# Nanobody design against biotin carboxyl carrier protein

The target is the biotin carboxyl carrier protein of bacterial acetyl-CoA carboxylase.

Target sequence: MAKKKVKAKMSGVFYRRPAPEEPAYCEVGDVVKKKQVLALLETMKVFQKVKSTADGKIVEILAENEQPLKDGDVMFIIETE

Starting nanobody, numbered sequentially along the chain: QVQLVETGGGLVQTGGSLRLSCKASGRRFSFYTMGWFRQAPGKERDFVAKIEAFEGTTTYADSVKGRFTISRDNASNMVYLLMNNLKPEDTAVYYCAAVPIGFEFDENTNNYPYWGQGTQVTVSS

The predicted pose of the binder on its target:
């Protein structure tokens, strides 16, 4: 089984959920599909959808809700077949 | 939880215009894709228009394209539907709907988690 890192493509604020009253997009242990939205990354002007790069299982979430991230920071580790 | 309230429905003659408004309660309105749907008596609820979160892409049903315009004002938590050149077949209860960004499914009415109570639009001959 391989592991893939999902990295921030720019600096911004990491969101696990769209609003406080909504569920998180994913949790550790979730099976996810390629292009599935896993989080949002807020830049100064726009929100970017953070999408899975592969089908697989979330094994780590390396950023906390509302955490500032830098370009290249790892947000998720996904275990693939 | 998001609550949605539609206003602006009424009786209008064929060829007329009407603007519907939908006020959303809740936090982070800009994070929601907003849609308008309509239901004629005895019919299923049909998609009319949507506007994606963050003033994103607009999408229209073919039957209303070129006549209806969806827009939003994130500062006031409002979404609008401007309806021009109205026809008797546009007569329906119009519903506002919302889905958080990232949980968007298809244009199927069963996929939106939040709905208003509706406002009646009647287009007379």

None of these binders was made or tested; all structures and outcomes are computed predictions.

## Variant 1

Problem: What does F31H in CDR1 do?

Solution: The variant is expected to be a stronger binder and becomes the parent. F31 lay against target P18, L40 and F47. Histidine keeps the F47 contact and hydrogen-bonds to the P18 backbone, which probably outweighs the lost packing.

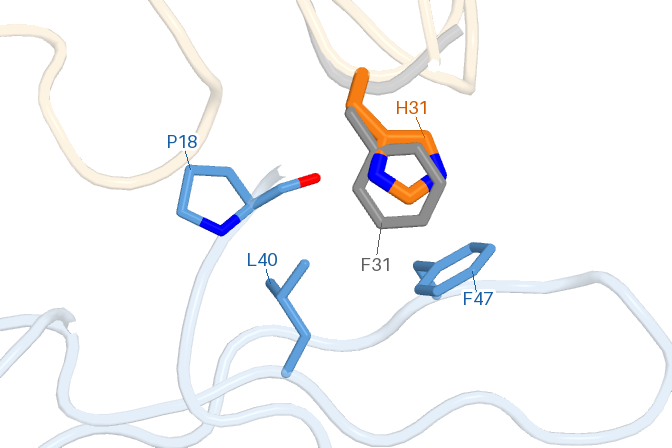
F31H beside target P18, L40 and F47, with the old side chain gray, the new one orange and the target's residues blue. These views use one predicted model apiece and draw its polar contacts as dashes; the text counts only contacts that most of the models share.

## Variant 2

Problem: How does F103W in CDR3 compare?

Solution: Binding is less likely, by the model, so the parent stays. Phenylalanine touched target P18 and Y25, whereas the larger tryptophan meets only P23, apparently a poor trade here.

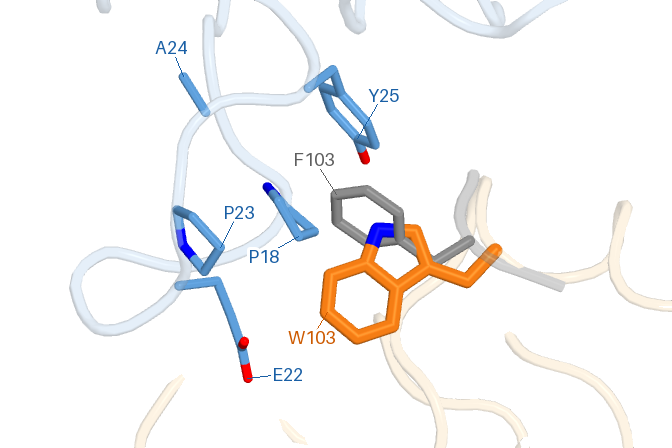
F103W with target P18, P23 and Y25.

## Variant 3

Problem: What happens with R27H in CDR1, F54N in CDR2, and F103W and F105H in CDR3?

Solution: This variant is more likely to bind, by the model, and all four edits carry forward. H27 adds packing and a hydrogen bond with target E21. N54 still touches target F47 and bonds to the K45 backbone. W103 now reaches target Y25 as well as P23, while position 105 makes no lasting contact either way. Binder R28 also engages target Y15 and E66. No single edit can take the credit.

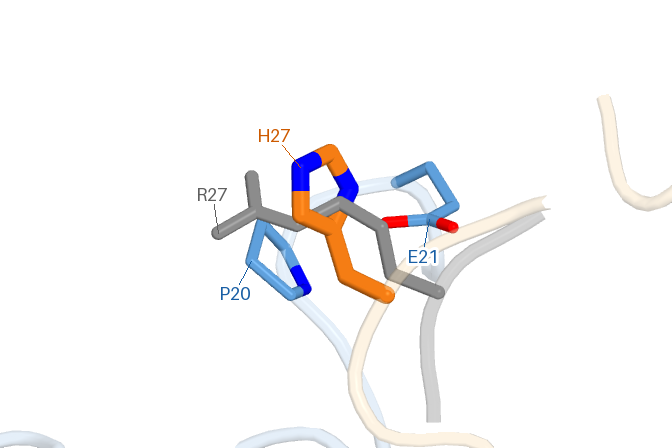
R27H with target P20 and E21.

## Variant 4

Problem: What follows from R28Y in CDR1?

Solution: A weaker binder is expected, and the edit is dropped. Arginine hydrogen-bonded to target Y15 and formed a salt bridge with E66. Uncharged tyrosine merely rests against A19 and P20, and the binder's H27 loses its hydrogen bonds to target E21.

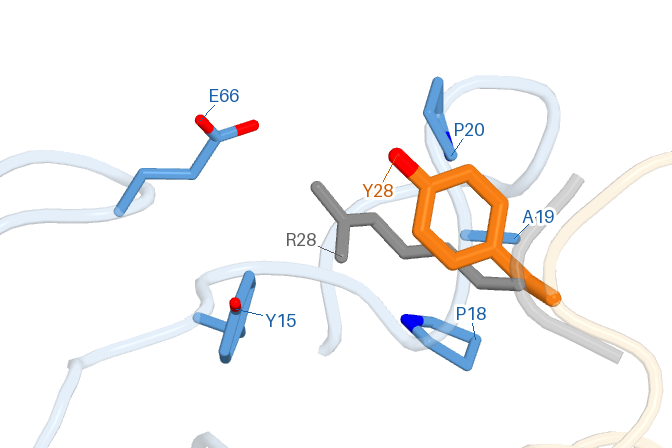
R28Y with target Y15, A19, P20 and E66.

## Variant 5

Problem: How do H27R, R28T and H31F in CDR1 fare with P100L in CDR3?

Solution: The variant is far less likely to bind, by the model, and is set aside. It has no reliable placement on the target. The edits replace polar partners of target E21, Y15 and P18, plus a rigid proline that sat against P18 and E22; any could matter.

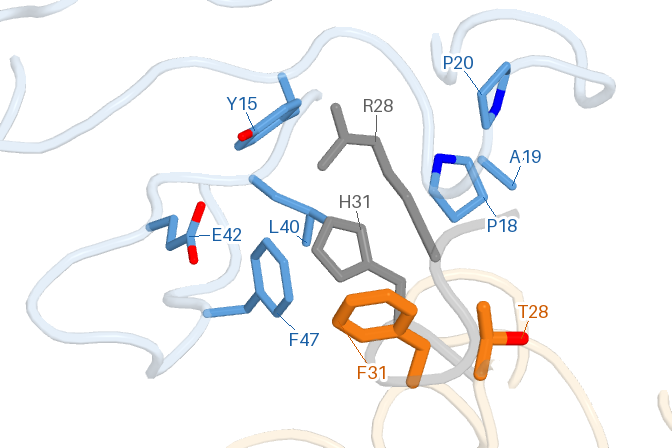
H31F and R28T with target Y15, P18 and F47.

## Variant 6

Problem: What about H27W in CDR1 with I101Q, E104D and Y114N in CDR3?

Solution: Expect a much weaker binder; the parent stands. The model cannot position it confidently. Glutamine may suit target L40 and F47 less well than isoleucine, and the shorter aspartate may miss K49, but neither idea is tested alone.

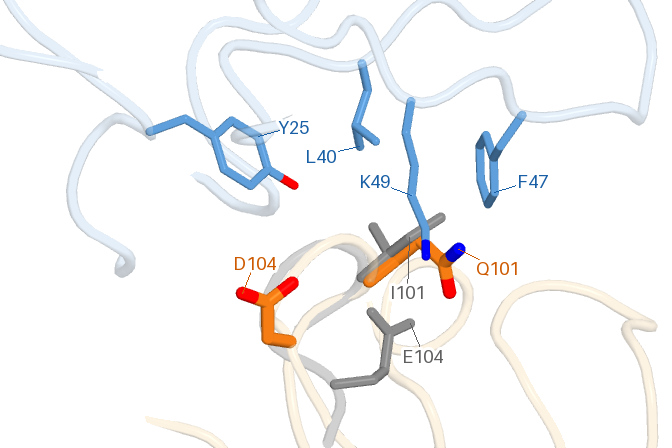
I101Q and E104D, overlaid on the parent's pose, with target Y25, L40, F47 and K49.

## Variant 7

Problem: What comes of H27S, R28N and S30N in CDR1 plus G102K in CDR3?

Solution: Binding becomes far less likely, by the model, and nothing is kept. No dependable binding arrangement emerges. Shorter side chains at 27 and 28 may forfeit bonds to target E21, Y15 and E66, while lysine brings bulk and like charge where glycine grazed target K49.

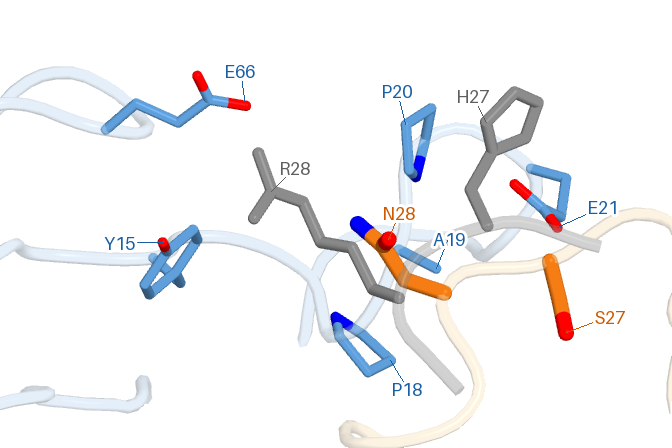
R28N and H27S, overlaid on the parent's pose, with target Y15, E21 and E66.

## Variant 8

Problem: What is the effect of Y32L in CDR1?

Solution: This is expected to be a much weaker binder, so tyrosine stays. Y32 lay against target A19 and E22 and hydrogen-bonded to E22. Leucine has neither ring nor hydroxyl, which may explain why the complex becomes uncertain.

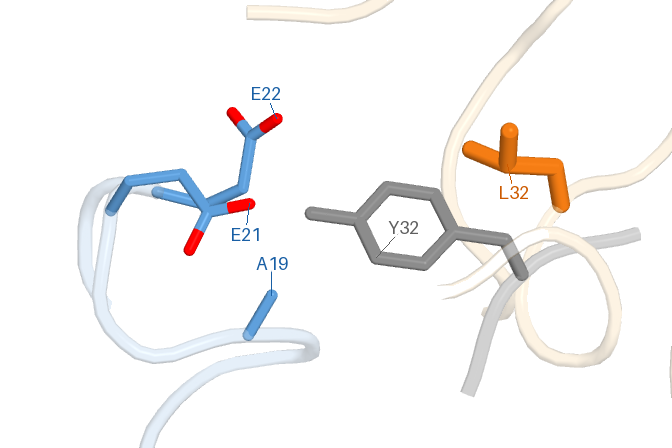
Y32L with target A19, E21 and E22.

## Variant 9

Problem: Where do H27R and H31F in CDR1, N54I in CDR2 and W103L in CDR3 lead?

Solution: By the model, the variant is much less likely to bind, and it is discarded. R27 keeps its backbone bond to target E21 but loses histidine's additional one, and F31 cannot bond to the P18 backbone. I54 and L103 make no lasting contact, and binder R28 releases target Y15's hydrogen bond and E66's salt bridge. The losses probably add up.

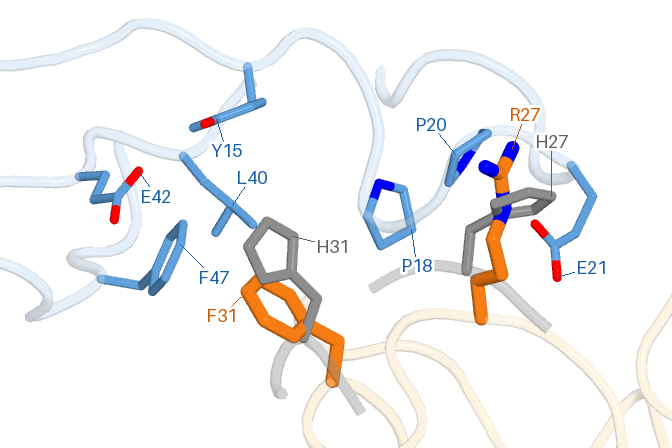
H31F and H27R with target P18, E21 and F47.

## Variant 10

Problem: How does R28G in CDR1 fare?

Solution: A far weaker binder is expected, and arginine remains. Glycine gives up the contacts with target Y15, A19 and E66, and binder H31 and I101 lose some packing. Together with R28Y, this suggests the site favors a long, positive hydrogen-bond donor.

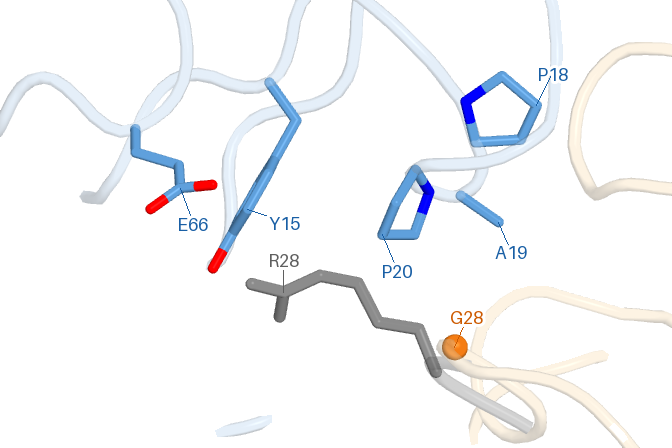
R28G with target Y15, A19 and E66.

## Variant 11

Problem: What results from H27R in CDR1, N54V in CDR2 and I101Y in CDR3?

Solution: The parent is retained, as this variant is far less likely to bind, by the model. Its placement is unresolved. Valine's side chain cannot bond to the target's K45 backbone, and tyrosine may crowd L40 and F47, though the cause is not isolated.

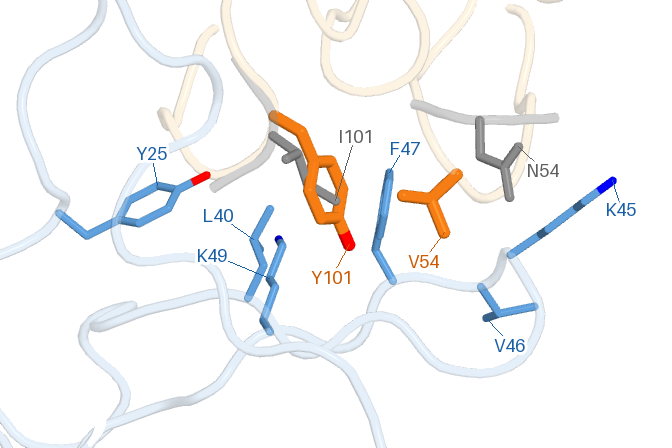
I101Y and N54V with target L40, K45 and F47.

## Variant 12

Problem: How do R28V and Y32W in CDR1, N54R in CDR2 and G102N in CDR3 combine?

Solution: They are expected to give a much weaker binder and are not kept. The model finds no trustworthy fit. Partners of target Y15 and E22 change together, and arginine brings positive charge near target K45, so blame cannot be assigned.

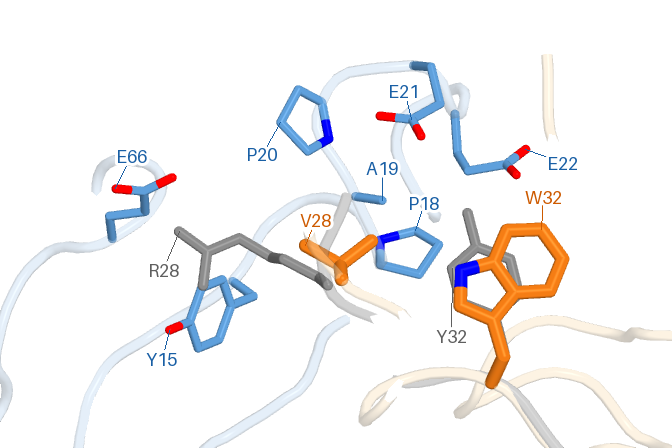
R28V and Y32W, overlaid on the parent's pose, with target Y15, E22 and E66.

## Variant 13

Problem: What does Y114H in CDR3 change?

Solution: It makes binding more likely, by the model, and joins the parent. The smaller histidine preserves tyrosine's hydrogen bond to target E22 but loses the packing there. These contacts do not explain the gain.

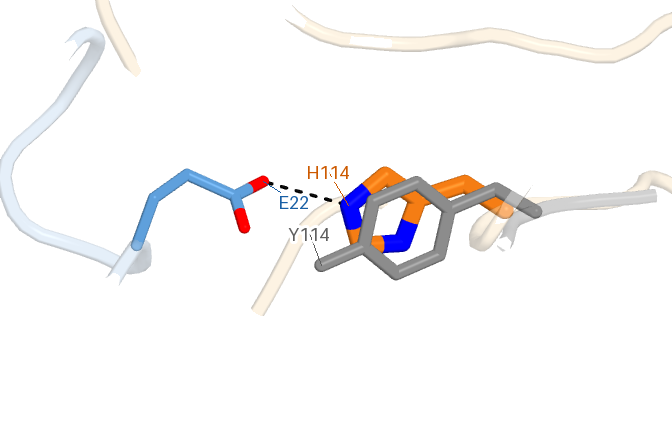
Y114H with target E22.

## Variant 14

Problem: What happens with Y32M in CDR1?

Solution: The expectation is a far weaker binder, leaving the parent unchanged. As with leucine, no convincing complex is predicted. Flexible methionine apparently cannot replace the ring against target A19 or the hydroxyl bonded to E22.

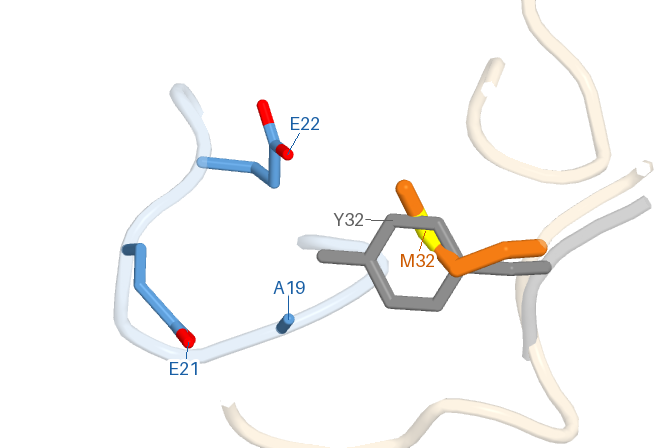
Y32M with target A19, E21 and E22.

## Variant 15

Problem: What do S30D in CDR1, N54Q in CDR2 and I101V in CDR3 do together?

Solution: The variant is expected to be a stronger binder and becomes the parent. The longer Q54 adds packing with target V46 and moves its hydrogen bond from the K45 backbone to that of F47. V101 keeps target Y25, L40 and F47 but leaves K49. Where serine only brushed target F47, D30 sits near E42, a potential repulsion. Binder R28 switches its salt bridge from target E66 to E42, perhaps offsetting this. The individual contributions remain unknown.

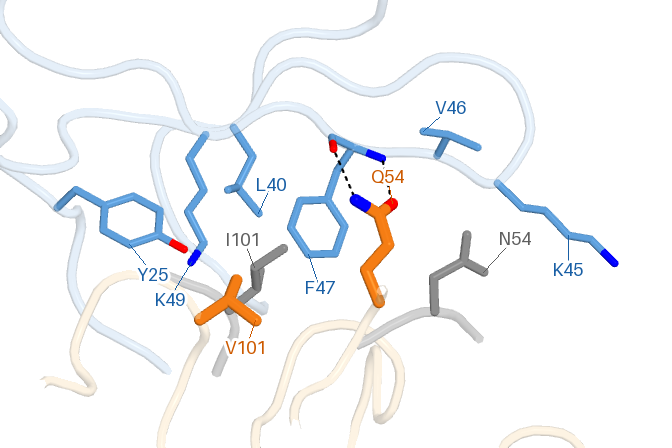
I101V and N54Q with target L40, V46 and F47.

## Variant 16

Problem: How do H27D in CDR1, Q54Y in CDR2 and E104W in CDR3 compare?

Solution: Binding is much less likely, by the model, so the parent holds. D27 puts negative charge beside target E21, Y54 retains only packing with F47, and W104 loses the salt bridge to K49. Binder R28 also loses its bonds to target Y15 and E42. Each loss may contribute.

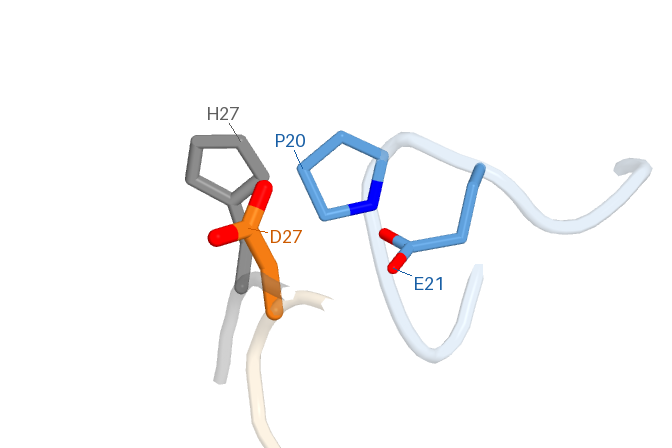
H27D with target P20 and E21.

## What the predictions favor

The best design is variant 15, which has a confidently modelled interface and is expected to be a much stronger binder than the start.

Final sequence: QVQLVETGGGLVQTGGSLRLSCKASGHRFDHYTMGWFRQAPGKERDFVAKIEAQEGTTTYADSVKGRFTISRDNASNMVYLLMNNLKPEDTAVYYCAAVPVGWEHDENTNNYPHWGQGTQVTVSS

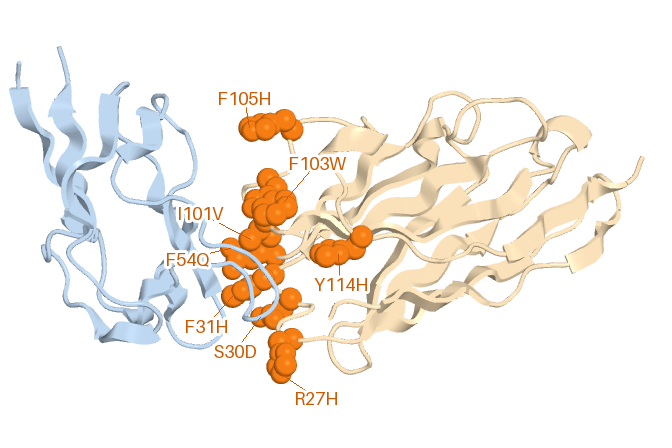
The final complex, with the target pale blue, the binder pale orange and side chains that differ from the start as orange spheres.

The predictions favor hydrogen-bonding side chains along the target's P18–E22 loop. Single edits support histidine at binder position 31 for the P18 backbone, and tyrosine at 32 and histidine at 114 for E22. They also support arginine at 28, which reaches target Y15 and a glutamate.

Less directly, they favor histidine at 27 for target E21, an amide at 54 for the backbone around F47, and a branched aliphatic residue at 101 against L40 and F47. Binder P100 rests on target P18 and E22, and binder E104 pairs with target K49. Binder W103 covers target P23 and Y25, although F103W alone lowered predicted binding.

They argue against removing the arginine at 28, putting leucine or methionine at 32, and combinations that trade polar contacts for hydrophobic bulk. Negative charge facing target E21 also looks unfavorable, though binder D30 is tolerated near target E42.